Biochemist: The target is a UspA domain-containing protein from Intrasporangiaceae: MAGPRTIVVGVDGSKESRRAVRWACEEARLRGLDVLAVAVWNVFPITLEPLVGTTPWERIGDSEKVTQETLQDIASEVAVDFPEVRIDQLVLAGHPAEELVTLSADALMLVVGARGHGGVLELLVGSTSKHVLSHSACTVVVVR

The starting minibinder is: SEEEEEEEEVYIISPPVDVEVNGKTYRMIAVTTVNGDDELELAINQVFPPFNEDISEEVIEEVMRKARKKLRKRIEDIKEIAEEVVERRRR

Predicted starting complex, target first:
Amino acid sequence: MAGPRTIVVGVDGSKESRRAVRWACEEARLRGLDVLAVAVWNVFPITLEPLVGTTPWERIGDSEKVTQETLQDIASEVAVDFPEVRIDQLVLAGHPAEELVTLSADALMLVVGARGHGGVLELLVGSTSKHVLSHSACTVVVVR
Amino acid sequence: SEEEEEEEEVYIISPPVDVEVNGKTYRMIAVTTVNGDDELELAINQVFPPFNEDISEEVIEEVMRKARKKLRKRIEDIKEIAEEVVERRRR
């Protein structure tokens, strides 16, 4: 799925992740590469927080389905502008940072979006971004 | 205006390297930044531990020296990507 001619991009539905997908596709077009758009949904907060107010089974099913739909919507939206770029989609259950790090072992680069305006040091404060930057096996591109 | 909000910042970040000074390990990355004005900056940053934990200036300099050495090829790789980003924005 991922490989040395693949740009992996993380998608969470935000404006920043849309920018990240577009950036990944532009880079892939320029270099003749493929894009793997990855969305990760998290099961564990549901099992650890019974006071959240919904049943675990309904939240799990809805979370996966929403994630799949969000990824499809963004990939389809961006694909209109990049007809020559192959965009594959992958939905994973787990922790986003850990899954992206796992994929980085086989990818050319990993692209993610990030909010904020405080430079690279702000990225190192967030636990997810810090984990990715600390452990990635490939170049990481952050789009803001 | 809304036009300024369309300019994005792009950070291109190397995989980390570990350097050891006085028995302690420092995890370091190289970062190139392309800001909204298409200016390119290069830095070497620590991921762990923070330099602000009473680390002497001499130790910091040694960590940076070892990091620059280990990161040399990776710096070349990320600079090439950053320069490409700047080039395509100028068109």
């Amino acid at each position: 799925m991922a490989g040395p001619r693949t740009i992996v991009v993380g998608v969470d539905g935000s404006k920043e992740s849309r920018r990240a997908v577009r950036w990944a596709c532009e880079e892939a077009r320029l270099r003749g590469l493929d894009v793997l758009a990855v969305a990760v949904w998290n099961v564990f907060p549901i099992t650890l927080e019974p006071l959240v107010g919904t049943t675990p089974w309904e939240r799990i099913g809805d979370s996966e389905k929403v994630t799949q739909e969000t990824l499809q919507d963004i990939a389809s939206e961006v694909a209109v502008d990049f007809p020559e770029v192959r965009i594959d989609q992958l939905v994973l259950a787990g922790h986003p940072a850990e899954e992206l790090v796992t994929l980085s072992a086989d990818a050319l680069m990993l692209v993610v979006g990030a909010r904020g305006h405080g430079g690279v040091l702000e990225l190192l404060v967030g636990s997810t971004s810090k984990h990715v930057l600390s452990h990635s096996a490939c170049t990481v591109v952050v789009v803001r | 205006s809304e036009e300024e909000e369309e300019e994005e910042e792009v950070y291109i970040i190397s995989p980390p390297v570990d350097v050891e000074v006085n028995g302690k390990t420092y995890r370091m990355i190289a970062v190139t930044t392309v800001n909204g004005d298409d200016e390119l900056e290069l830095a070497i940053n620590q991921v762990f531990p923070p330099f602000n934990e009473d680390i002497s200036e001499e130790v910091i300099e040694e960590v940076m020296r070892k990091a620059r050495k280990k990161l040399r090829k990776r710096i070349e790789d990320i600079k090439e990507i950053a320069e490409e980003v700047v080039e395509r924005r100028r068109r």

Structural biologist: All structures and outcomes here are computed predictions, untested by experiment.

Biochemist: Do the binder replacements A43E and D54E bring about stronger binding?

Structural biologist: Yes, stronger binding is predicted, and both carry forward. Neither original residue has a lasting target contact. The longer E43, on a strand, just reaches target V120, while loop residue E54 stays clear. So small a change hardly explains the gain.

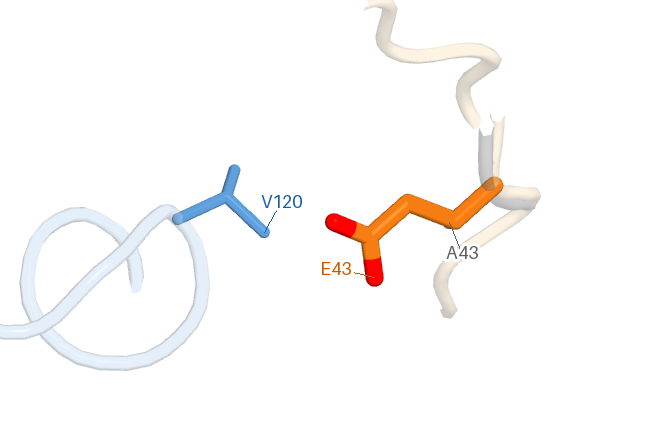
Binder A43E beside target V120, with the old side chain gray, the new one orange and target residues blue. Here and below, any dashes link polar atoms that lie close in one sampled model; some don't hold up in repeat predictions, and the text doesn't count them.

Biochemist: Would the E6L, E8M mutant bind weaker than the best design so far, or stronger?

Structural biologist: Probably neither; the predictions are roughly equal, so neither replacement is kept. In the binder's opening loop, position 6 remains out of contact. M8 rests against target V143, as the glutamate does, and also reaches target R19, without evident benefit.

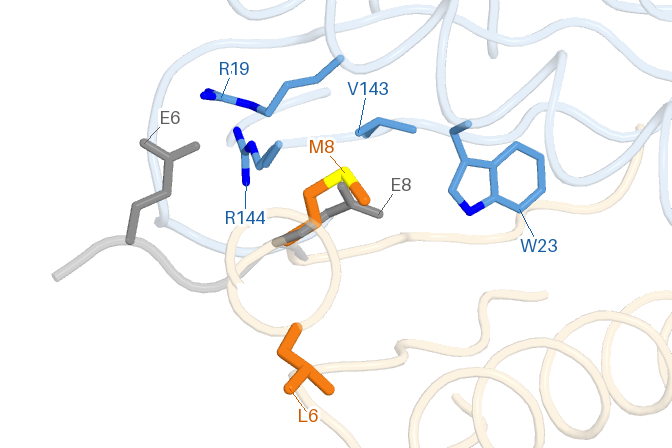
Binder E8M and E6L with target R19, W23, V143 and R144.

Biochemist: Does the I13R, E43Q mutant lose affinity?

Structural biologist: Yes, much predicted affinity is lost, and no reliable complex emerges. Binder I13 belongs to the first strand, hydrogen-bonding backbone to backbone with target V140 and nestling against target L133 and V140. A long, charged arginine plausibly suits that greasy patch badly, though E43Q, near target V120, could contribute.

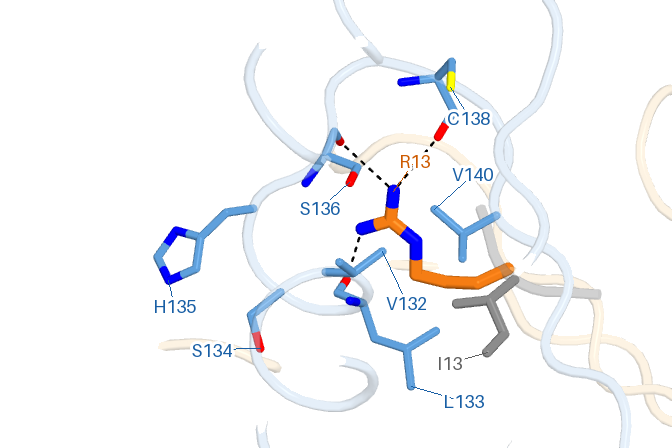
Binder I13R near target L133, S134, C138 and V140.

Biochemist: Do E2V and E84L strengthen binding?

Structural biologist: No; predicted binding matches the best design so far, which stands. Binder position 2 is out of contact either way. On the binder's helix, L84 removes a negative charge near target E27 but finds no steady partner, while binder N45 settles against target L121. That charge clash may cost little.

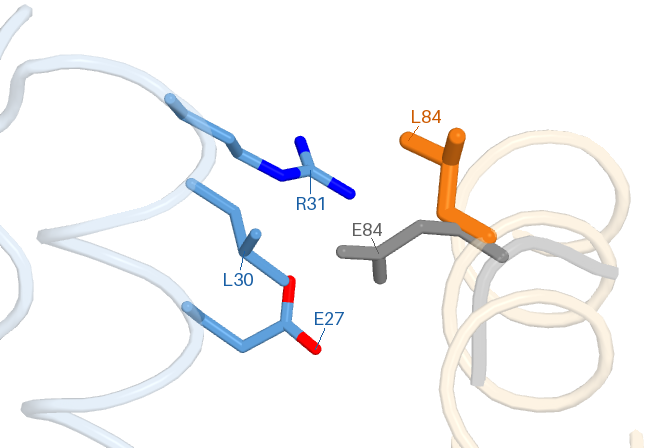
Binder E84L with target E27, L30 and R31.

Biochemist: Would E2N with R88E bind weaker or stronger?

Structural biologist: About equally, by prediction, so both are dropped. Position 2 again touches nothing. R88, on the binder's helix, forms a salt bridge with target E27 and leans on target E26 and L30; glutamate keeps only the L30 contact. The bridge appears dispensable.

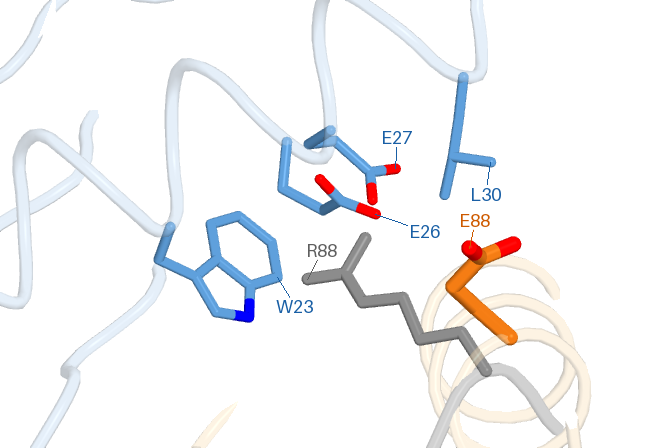
Binder R88E with target W23, E26, E27 and L30.

Biochemist: Does the P16Q, I81D mutant lose affinity?

Structural biologist: Yes, a large loss is predicted, with no dependable placement of the binder. Its loop residue P16 normally lies against target S134, and its helix residue I81 brushes target W23, E27, R31, M109 and T139. Aspartate may be poorly solvated there, or losing proline may loosen the loop.

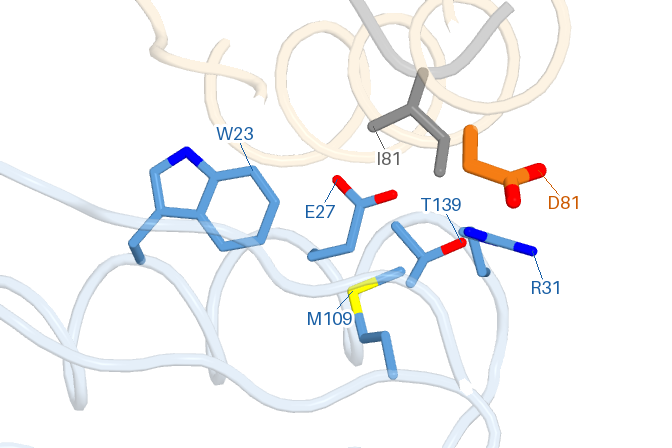
Binder I81D, with the mutant laid onto the earlier design's pose, near target W23, E27, R31, M109 and T139.

Biochemist: Do Y11F, E43A, Q46E and E84R bring about stronger binding?

Structural biologist: No, predicted binding weakens, and none is kept. On the binder's first strand, F11 loses tyrosine's hydrogen bond to target R144 and its packing against target V142. Binder A43 grazes target V120 and L124. Binder E46 goes from brushing target L124 to touching K130 and hydrogen-bonding with S134, which binder V47 leaves. Binder R84 forms a salt bridge with target E27 but approaches the like-charged target R31. New polar bonds evidently guarantee nothing, and no single cause stands out.

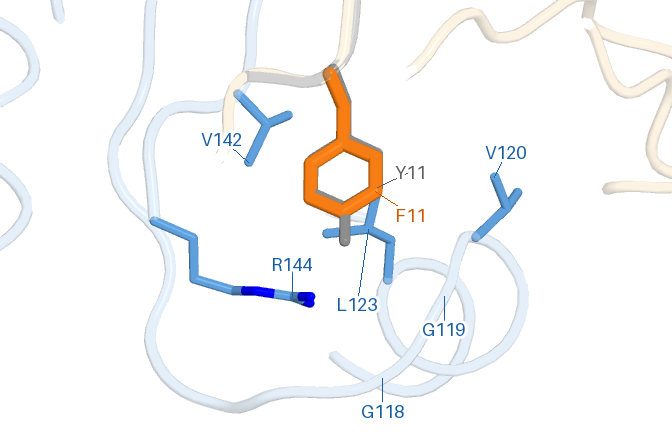
Binder Y11F with target G119, V120, L123, V142 and R144.

Biochemist: Would the V10Q, I13L, I29Y, E84D mutant bind weaker or stronger?

Structural biologist: Far weaker, the prediction says, so it is discarded. Binder Q10 stays against target W23 and adds a hydrogen bond, but binder L13 loses side-chain contact with target V140. Binder Y29 presses on target L124, which isoleucine only skims, and binder D84 touches target L30 while still facing the negative E27. Binder E8, R27 and R88 also lose contacts. Replacing β-branched residues, which favor strands, may disturb the fit.

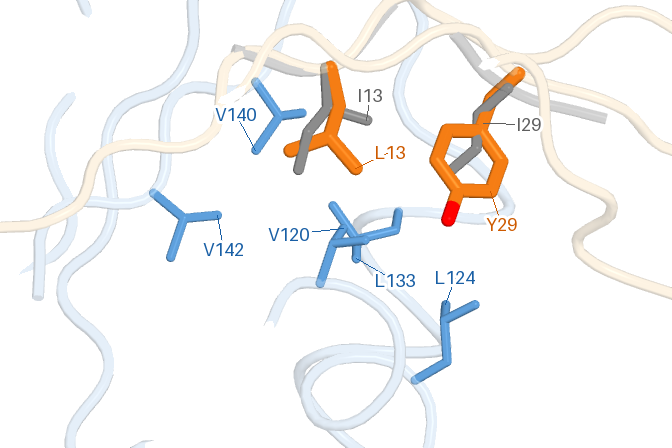
Binder I13L and I29Y with target V120, L124, L133, V140 and V142.

Biochemist: Does the mutant with E2Q, R27Y, I81K and E84I lose affinity?

Structural biologist: Yes, predicted affinity falls sharply, and the binder's position becomes uncertain. Binder R27, which hydrogen-bonds to the backbone of target S134, is gone, and position 81 again takes a charge beside target W23 and M109. Either could matter. Positions 2 and 84 seem less likely causes, having tolerated similar changes.

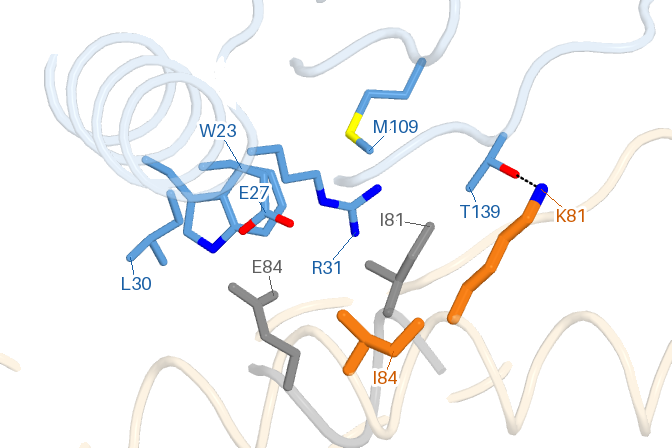
Binder I81K and E84I with target W23, E27, L30, R31, M109 and T139.

Biochemist: Do V10Q, I13L, P15N and V85M strengthen binding?

Structural biologist: No, predicted binding is far weaker, without a credible complex. The replacements alter nonpolar contacts: binder V10 and V85 with target W23, binder I13 with target L133 and V140, and binder P15 with target A137 and C138. V10Q and I13L now appear together in two heavy losses, making them suspects, though neither is tested alone.

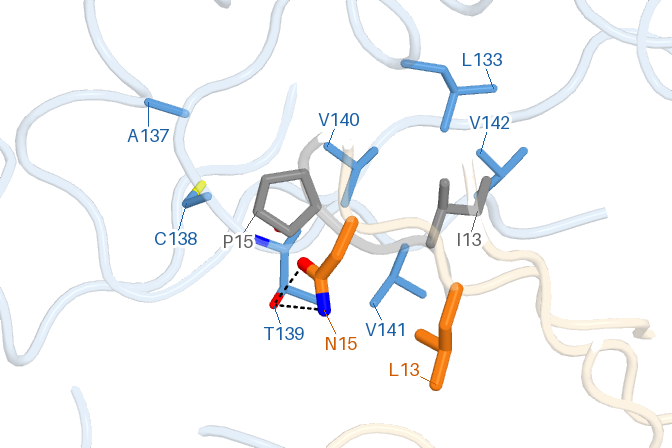
Binder I13L and P15N with target L133, A137, C138 and V140.

Biochemist: Would E8K, P15A, V31A and R88E bind weaker or stronger?

Structural biologist: Much weaker, most likely; no convincing arrangement is predicted. The alanines shrink binder P15, against target A137 and C138, and binder V31, against target V120, possibly leaving gaps. R88E is tolerated in an earlier mutant, but the charge reversal at binder position 8, beside target V143, may contribute.

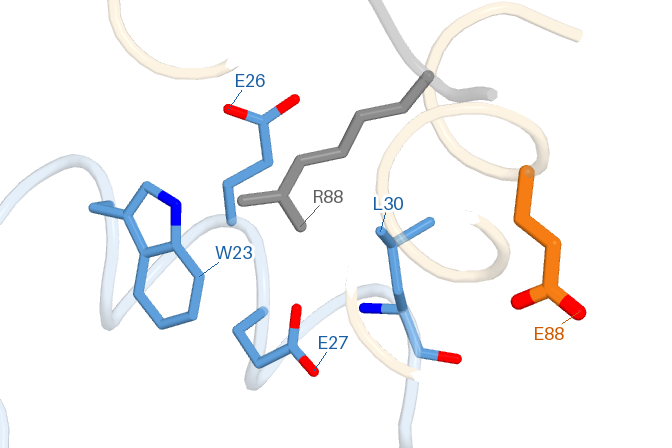
Binder R88E, with the mutant laid onto the earlier design's pose, near target W23, E26, E27 and L30.

Biochemist: Does the E8P, Y11F, N35R, N45V mutant lose affinity?

Structural biologist: No, it gains predicted affinity and becomes the best design so far, all four replacements included. Binder P8 keeps the contact with target V143. Binder F11 lies against target G119, V120, L123, V142 and R144, so tyrosine's hydrogen bond to R144 seems unnecessary. Binder V45 sits against target V120, which asparagine only grazes. Binder R35 brings a like charge near target R144, but binder E9 gains a salt bridge to R144, and binder V10 adds target V141 and V143. Better seating of the first strand may explain the gain, though no one replacement can claim it.

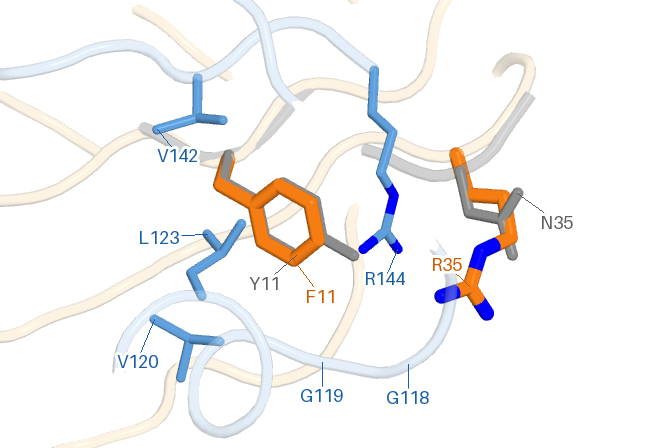
Binder Y11F and N35R with target G119, V120, L123, V142 and R144.

Biochemist: Do E9R, F11L, V47T and E84Y bring about stronger binding?

Structural biologist: No, predicted binding weakens, so they are set aside. Binder R9 trades the salt bridge with target R144 for hydrogen bonds to the backbone of target H117 and G118. Binder L11 no longer reaches target L123 or V142. Binder T47 adds a hydrogen bond to target S134, and Y84 finds no partner. Binder P8 and V10 also leave target V143, so the added bonds may not repay the lost packing.

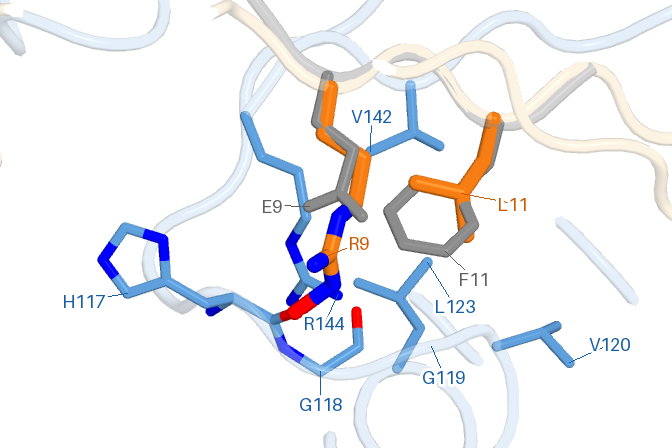
Binder F11L and E9R with target H117, G118, L123, V142 and R144.

Biochemist: Would I81V with R88K bind weaker or stronger?

Structural biologist: Probably neither; the predictions are level, and the best design so far stays. Binder V81 rests against target M109, which isoleucine only brushes. Binder K88 keeps a salt bridge to target E26 but lets go of E27 and L30. Valine's acceptance fits a preference for a nonpolar residue at 81.

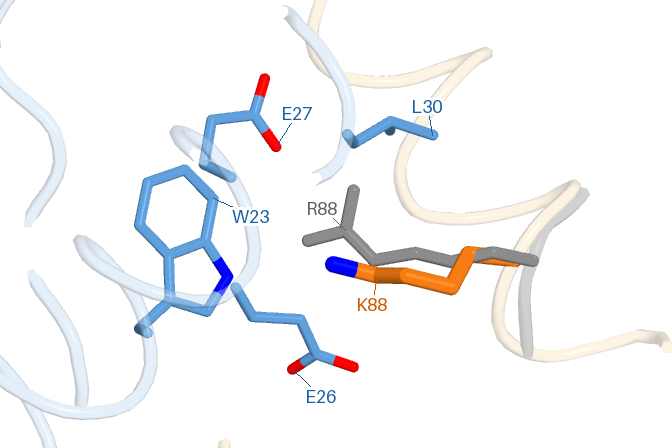
Binder R88K with target W23, E26, E27 and L30.

Biochemist: Does the I12V, I13V, F48E, E76K mutant lose affinity?

Structural biologist: No, predicted affinity is preserved, without a gain to carry forward. Binder V13 keeps isoleucine's contacts with target L133 and V140, while binder V12 has a lighter touch on target V141. Binder E48 newly skims target K130, S134 and H135, and position 76 stays clear. Valine retains β-branching, perhaps why the strand tolerates it.

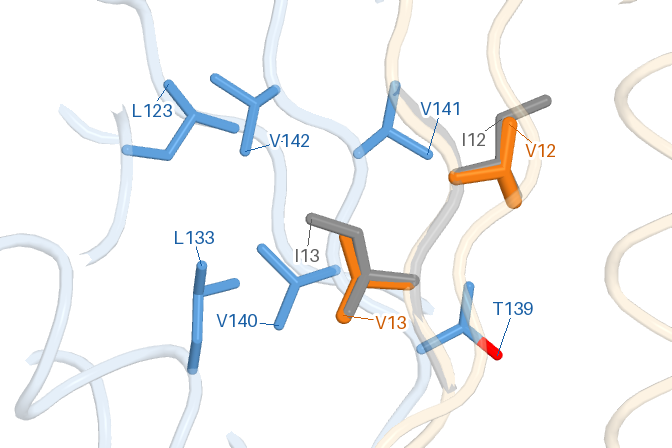
Binder I13V and I12V with target L133, T139, V140 and V141.

Biochemist: Do E9D, F11G, E43I and Q46K strengthen binding?

Structural biologist: No, predicted binding weakens greatly, and the binder shifts. Its D9 keeps the salt bridge with target R144, I43 leaves target V120, and K46 moves against target L124. Binder G11 retains the backbone bond to target V142 but loses everything the ring touches, and binder V10 and V45 lose contacts too. The vacated pocket is the likeliest cause, though not isolated.

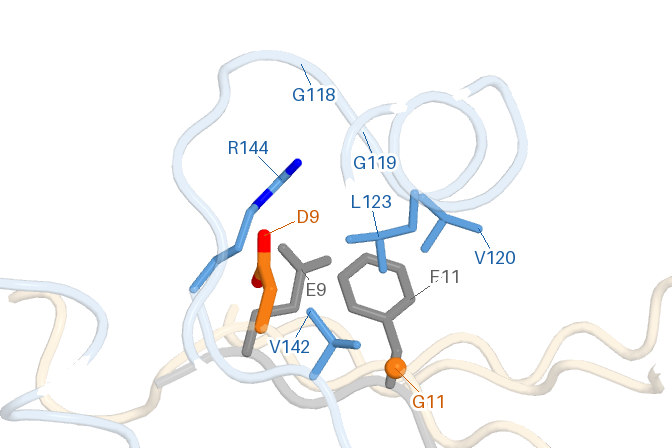
Binder F11G and E9D with target G119, V120, L123, V142 and R144.

Biochemist: Which design is best overall?

Structural biologist: The one carrying A43E, D54E, E8P, Y11F, N35R and N45V. It is predicted to bind far better than the start, with a confidently modelled interface: SEEEEEEPEVFIISPPVDVEVNGKTYRMIAVTTVRGDDELELEIVQVFPPFNEEISEEVIEEVMRKARKKLRKRIEDIKEIAEEVVERRRR

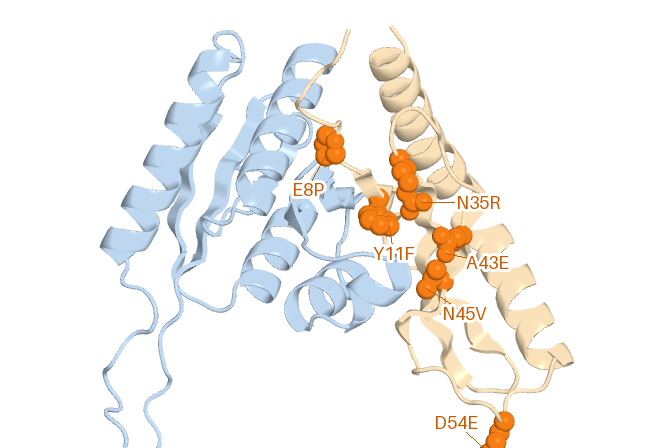
The final complex, with the target pale blue, the binder pale orange and side chains differing from the start as orange spheres.

Biochemist: What does this target want from a binder?

Structural biologist: The predictions favor a strand paired with the target's last strand, with binder positions 9, 11 and 13 bonding to the backbones of target R144, V142 and V140. They favor an acidic residue at 9, an aromatic ring at 11 against target V120, L123 and V142, and valine or isoleucine at 10, 12 and 13. Around that strand, the favored binder has prolines at 15 and 16, valines at 31, 45 and 47 against target V120 and L124, R27 by target S134, and a nonpolar residue at 81. Binder positions 2, 6, 84 and 88 look permissive.

Since every mutant combines replacements, individual preferences remain inferences. The predictions argue against charges at 13 or 81, shrinking 11, 15 or 31, and trading nonpolar packing for extra hydrogen bonds.